Our target was a STAS domain-containing protein from Bacillales. Its site was a largely hydrophobic surface where strands met a helix, bordered by loops and charged side chains.

Target sequence: MPAIGKIPENIHVLTALDVIGETIIIADSSYIIRWMNSEACRLLNQVAPMYGLSDCREIIGESMDAFHKNPQHQKTVMKKLNGTHRTRISIRNQVMADIVVTPILSDSDEPEGYIVMLMDVTTQAAEQQRNEQLIKELSIPILNVWDKTIAVPLIGAFDKSRTDHLIATILTRCAEQQIEYVLIDLSGIKEFEDQIRHQIQMMTDTLDLIGATCILVGISPKLAMSIVQLDRNNPIFSTTHEGLKHIIHLQNQ

We began with this 63-residue, two-helix minibinder: PTPEELARMQALEDFLEAFDDFMEAIVEELIKNGGYPDMDENERVMEKRKAWLEARQEFRKLL

Computed backbone of the complex, before any changes:
């Protein structure tokens, strides 16, 4: 769809590109950087010291591919462009940037130059990676072990957010399936910090309120030294074997 | 104990041991991978799961 409407004669296009709030770089058909707006210069000044440059003005006249890991691959992609191309680069493992390249085509579909936009996505990329890891950790296997009984293995260190999600997931399962016993396997826990002790205590107390008994299993000697601080109402066993055996015994009473 | 009671006790112990093996396999994969495994693609985990479910079924038959 072509552009529509008229831009008033008093609006200067270069000024509009400068104030648009995006990074804009213009390169010629030989990939040489010829112009950048103020936003692009601000972003490039953040990374200029990493390349031994004092400021973004030194980039004018440089080839676009001087900053690419594989310049020959980039040149091949640039020659084939009919439309916008987007790629993500890491600059010295400190800045993540999306590069969006759009060719400026003549009437004969020959490239006259390129518009390049740079987007600092460092924070966004880090947040996406953290969210992906959190989703993986929140996909907790809840095993239907026996009648009204589930088992949940724990691993690693938990922060409050992960623990709250785990508790909510277990409570939902207990309510939906009328679970009476929950085995928590601690054999994957390397360190027993005060924070995780409080979270385990909260989980057992919460399960008791809904009528479910939380049974801790997989107790190491180091973890046993910490167990004296937990509420004694909860059964504790060194192995999952003994914990499940105890549950089956209680159900046959 | 009767022969029937002894068989039930043995089936219970088999079930409990198979569950221990399954849980151990899960925990080992969780630690190794920093997250929960795709159980369908892990041969060791799936082997232990099968043994556990079979032992559980055998125990249920004796109740």

The binder's first helix lay across the target's strand residues Leu143, Val145 and Pro153 and its helix from Thr240 to Ile248, while the second helix covered target Trp146. All structures and outcomes here came from a structure prediction model, not from measurement, and real binding may differ.

The first candidate, p.Phe59Trp, was far less likely to bind, by the model. Phe59, on the binder's second helix, had rested against target Trp146 and Ile248, and with tryptophan no reliable complex emerged. The larger double ring may not have fitted that space.

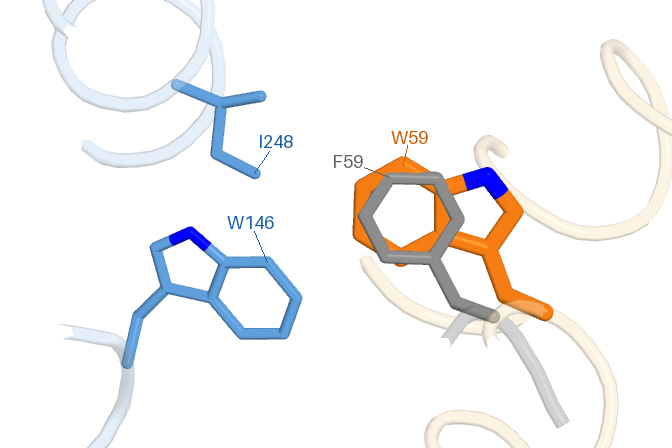
Binder p.Phe59Trp beside target Trp146 and Ile248, with the old side chain in gray, the new one in orange and target residues in blue. Here and below, any dashes link polar atoms that lie close in one sampled model; some don't hold up in repeat predictions, and the text doesn't count them.

With p.Glu13His/p.Leu30Val, both in the first helix, predicted affinity decreased. Glu13 had hydrogen-bonded to target His241 and formed a salt bridge with Lys245, whereas histidine only grazed His241. Valine kept Leu30's contact with target Ile155 but not Pro153, and binder Met23 and Ile26 lost touch with target Leu143. Either the missing charge pair or the thinner packing could have been responsible.

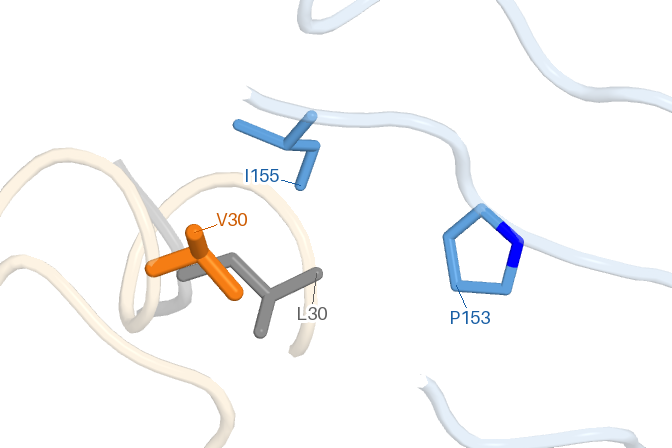
Binder p.Leu30Val with target Pro153 and Ile155.

Next, p.Glu17Asp outperformed the starting design in silico. On the first helix, Glu17 had hardly reached target His241, but aspartate hydrogen-bonded to it, perhaps because the shorter side chain placed its carboxylate better. Binder Asp20 also gained a hydrogen bond to the backbone of target Thr240, and binder Ile31 met target Gly188. This became the best design so far.

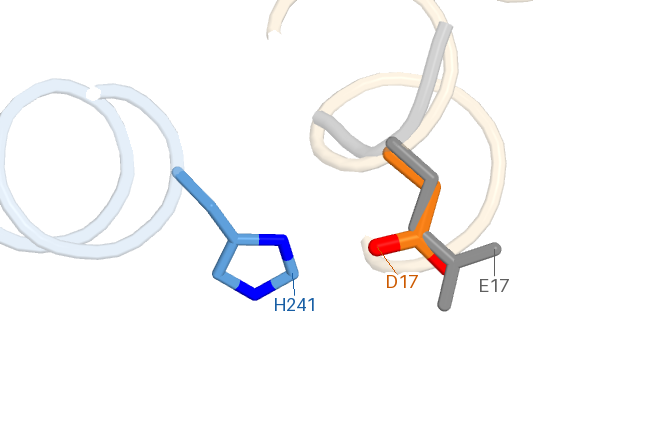
Binder p.Glu17Asp with target His241.

On that background, p.Leu16Phe sharply decreased predicted affinity. Leu16 had nestled among His241, Leu244 and Lys245 of the target helix, and the variant could not be placed with confidence. A rigid, flat ring probably suited this spot less well than a branched aliphatic side chain.

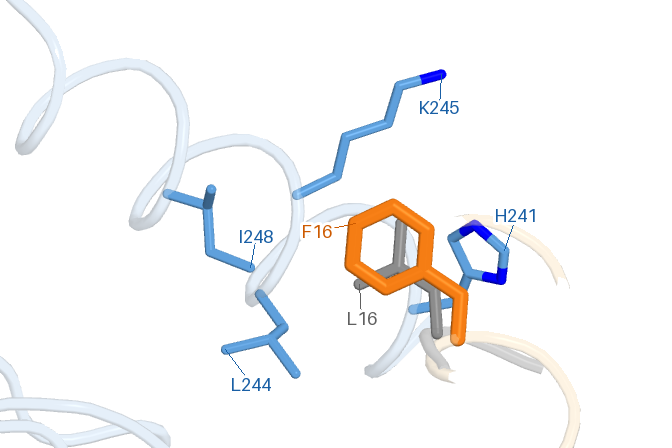
Binder p.Leu16Phe among target His241, Leu244, Lys245 and Ile248.

The candidate p.Leu16Asn/p.Arg56Tyr underperformed by a wide margin in silico, with no dependable binding arrangement. Asparagine put a polar amide where leucine had covered target Leu244. On the second helix, tyrosine replaced an arginine that had hydrogen-bonded to the backbone of target Asn144 and Val145 and leaned on Trp146. Both changes were plausible causes, and their effects could not be separated.

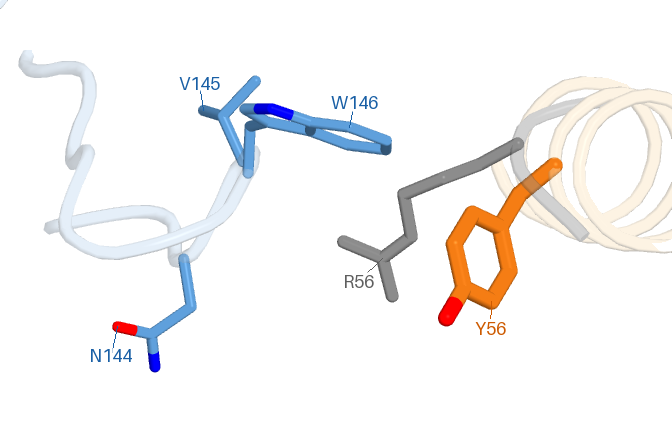
Binder p.Arg56Tyr, laid onto the earlier design's pose, with target Asn144, Val145 and Trp146.

The model also judged p.Phe15Ile/p.Phe19Pro much less likely to bind, and found no convincing complex. Phe15 had contacted target Trp146, Leu244 and Ile248, while Phe19 had spanned the target's strands and helix, from Val145 and Ala151 to Thr240 and Leu244. Both rings were now gone, and proline, which lacks a backbone amide hydrogen, may also have distorted the binder's first helix.

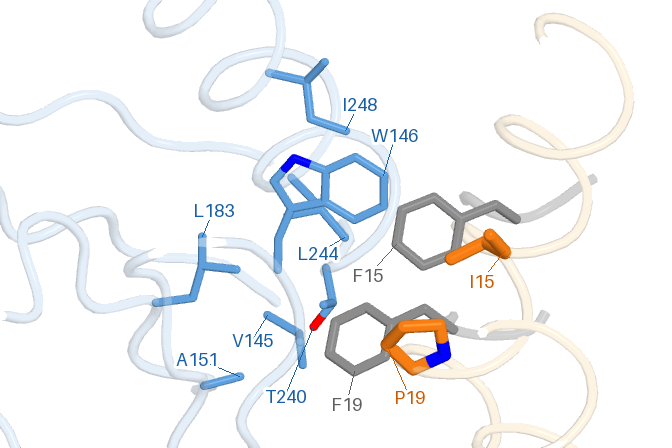
Binder p.Phe15Ile/p.Phe19Pro with target residues including Val145, Trp146, Ala151 and Leu244.

With p.Arg56Lys, predicted affinity stayed about the same. Lysine still lay against target Trp146 but lost the hydrogen bonds to the backbone of Asn144 and Val145. That suggested those bonds were dispensable as long as a long, positive side chain covered the aromatic ring. The best design so far kept its arginine.

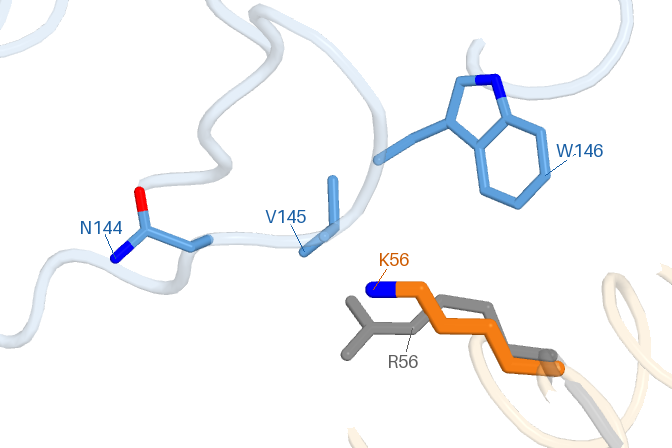
Binder p.Arg56Lys with target Asn144, Val145 and Trp146.

In the loop between the binder's helices, p.Pro37Leu made the design more likely to bind, by the model. Proline had made no consistent contact, and leucine only brushed target Ser139. Elsewhere, binder Leu30, Ile31 and Met39 gained contacts with target Ile140, Ile155 and Pro141, respectively, while binder Leu30, Tyr36 and Trp52 lost theirs with target Pro153, Pro141 and Asn144. The benefit may therefore have been indirect, with the loop resettling once freed of proline. Leu37 was carried forward.

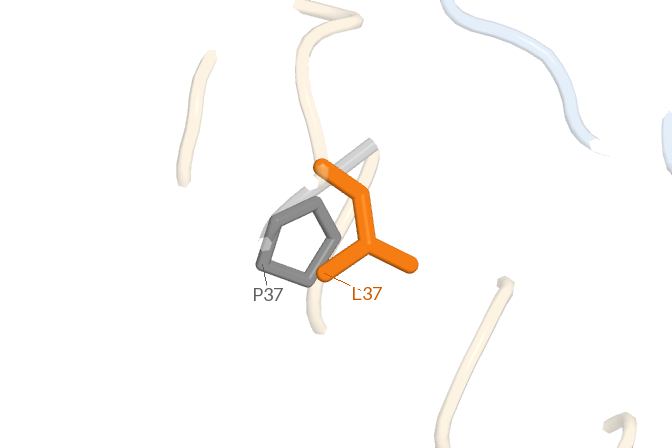
Binder p.Pro37Leu, with no target residue near enough to be drawn.

Back on the first helix, p.Asp20Tyr caused a steep decrease in predicted affinity. Asp20 had hydrogen-bonded to the backbone of target Thr240 and His241, at the start of their helix, where a small acceptor is often favorable. Tyrosine left the binder without a trustworthy placement, presumably because its bulky ring could not make the same close approach.

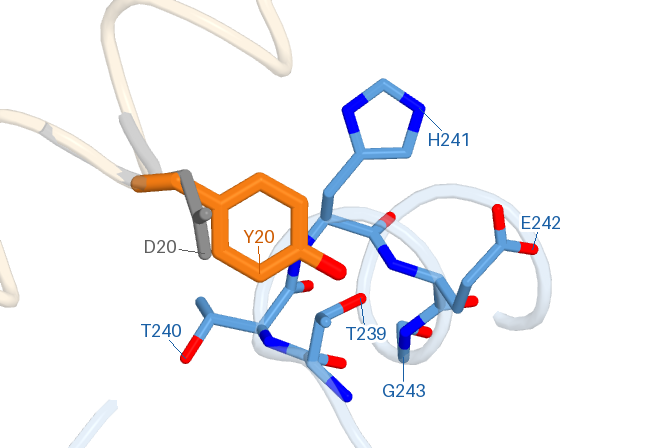
Binder p.Asp20Tyr, laid onto the earlier design's pose, with target residues Thr239 through Gly243.

The pair p.Asp20Gln/p.Trp52Phe outperformed the best design so far in silico. Glutamine kept the packing and backbone hydrogen bond to target His241, though not the bond to Thr240. On the second helix, Phe52 touched target Val145 as tryptophan had. Meanwhile, binder Phe19 picked up contacts with target Ala151 and Leu183, and binder Met23 with target Ala151. Closer hydrophobic seating may have explained the gain, but neither substitution could be credited alone. Both were kept.

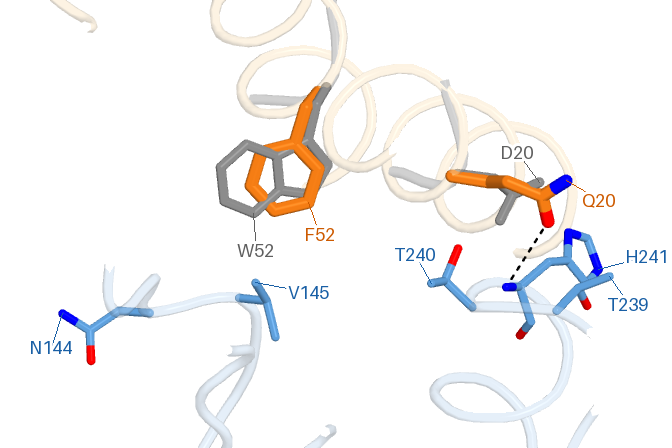
Binder p.Asp20Gln/p.Trp52Phe with target Asn144, Val145, Thr239, Thr240 and His241.

The candidate p.Phe19Trp was about equally likely to bind, by the model. Tryptophan retained phenylalanine's contacts, reached target Leu143 and hydrogen-bonded to Thr240. Binder Gln20 also engaged target Thr240, while binder Met23 lost target Ala151. The pocket appeared to accept a larger ring, but the added contacts brought no clear benefit, and Phe19 stayed.

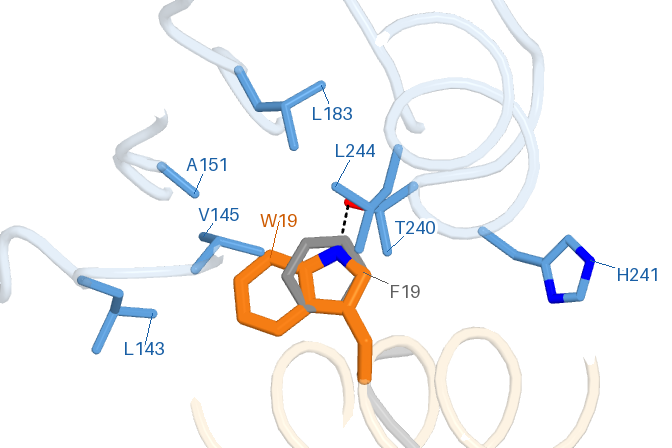
Binder p.Phe19Trp amid target Leu143, Val145, Ala151, Leu183, Thr240, His241 and Leu244.

Predicted affinity was essentially unchanged by p.Glu4Lys/p.Phe59Tyr. Position 4, early in the binder's first helix, made no lasting target contact with either charge. Tyr59 lay against target Trp146 just as phenylalanine had, which suggested that a single ring fitted where tryptophan's double ring had not. Neither substitution was retained.

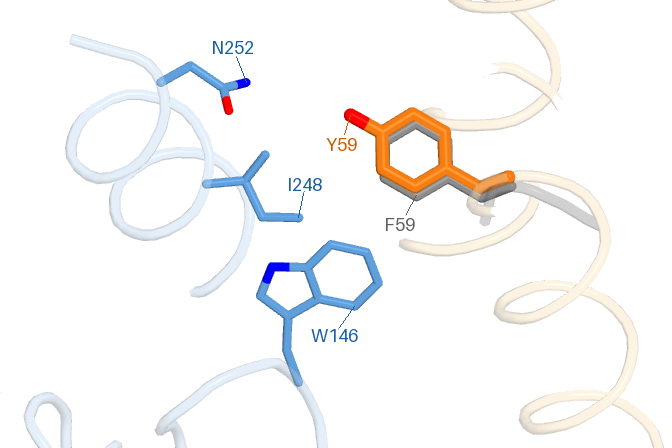
Binder p.Phe59Tyr with target Trp146, Ile248 and Asn252.

The loop substitution p.Met39Leu performed on a par with the best design so far in silico. Methionine had packed against target Pro141, whereas the shorter leucine only skimmed Pro141 and Leu143. That packing apparently contributed little, and Met39 remained.

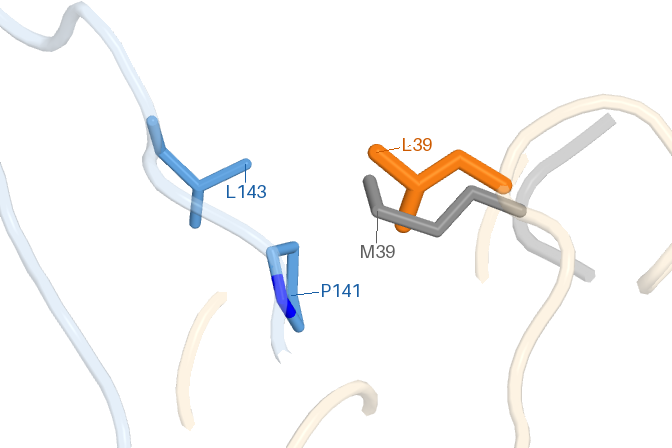
Binder p.Met39Leu with target Pro141 and Leu143.

With p.Leu16Tyr/p.Ile26Tyr, both on the first helix, the binder was less likely to bind, by the model. Tyr16 kept leucine's partners and added target Ile248, and Tyr26 extended from target Leu143 to Pro141 and Pro153. Binder Tyr36 gained target Ser139, but binder Ile31 and Met39 lost target Gly188 and Pro141, respectively. These contacts did not clearly explain the decline. Since a ring was accommodated at position 16 here, bulk alone was probably not the whole explanation for the earlier phenylalanine result.

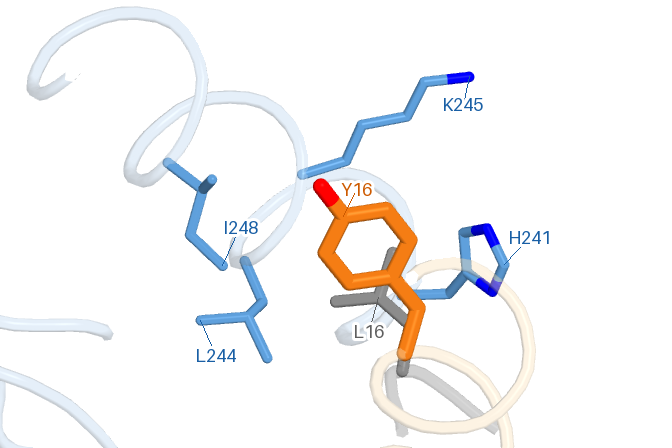
Binder p.Leu16Tyr with target His241, Leu244, Lys245 and Ile248.

The candidate p.Phe15Gly underperformed in silico. Without a side chain, position 15 gave up its packing against target Trp146, Leu244 and Ile248, and binder Arg56 lost its hydrogen bond to the backbone of target Asn144. New contacts from binder Ile26 to target Pro153 and from binder Tyr36 to target Ser139 apparently did not compensate. Glycine probably left a hydrophobic patch uncovered and may have loosened the helix.

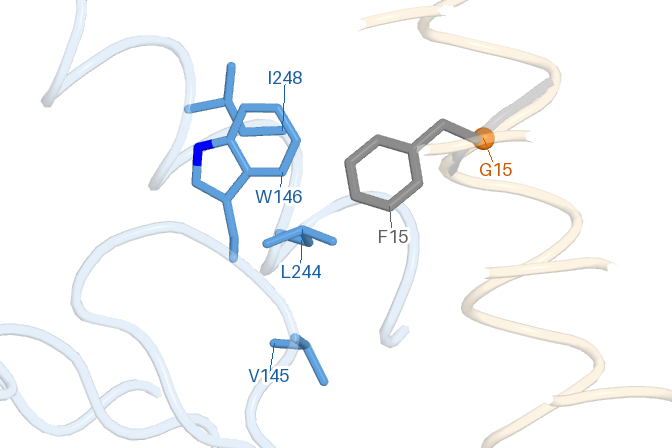
Binder p.Phe15Gly with target Val145, Trp146, Leu244 and Ile248.

The best design overall thus carried p.Glu17Asp/p.Asp20Gln/p.Pro37Leu/p.Trp52Phe. By the model, it was far more likely to bind than the starting design, and its interface was predicted with confidence.

Its sequence was: PTPEELARMQALEDFLDAFQDFMEAIVEELIKNGGYLDMDENERVMEKRKAFLEARQEFRKLL

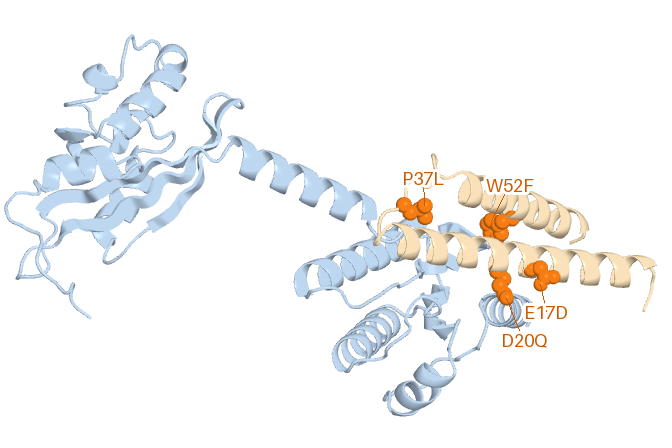
The whole final complex, with the target in pale blue, the binder in pale orange and the side chains that differ from the start as orange spheres.

So what did this target want from a binder? The predictions favored a hydrophobic face on the first helix, with phenylalanine at 15, leucine at 16 and phenylalanine or tryptophan at 19. Binder Phe22, Met23, Ile26, Leu30 and Ile31 continued that face over the target's strands and loops. On the second helix, they favored surrounding target Trp146 with arginine or lysine at 56 and a single aromatic ring at 59.

Near target His241 and Lys245, the preferred binder residues were polar: Glu13, Asp17 and Gln20, the last tested only together with Phe52. In the binder's loop, leucine was favored over proline at 37. The predictions argued against glycine at 15, phenylalanine at 16, tyrosine at 20 and tryptophan at 59. Proline at 19, asparagine or tyrosine at 16, tyrosine at 56 and loss of the Glu13 salt bridge also looked best avoided, although each was seen only alongside another substitution.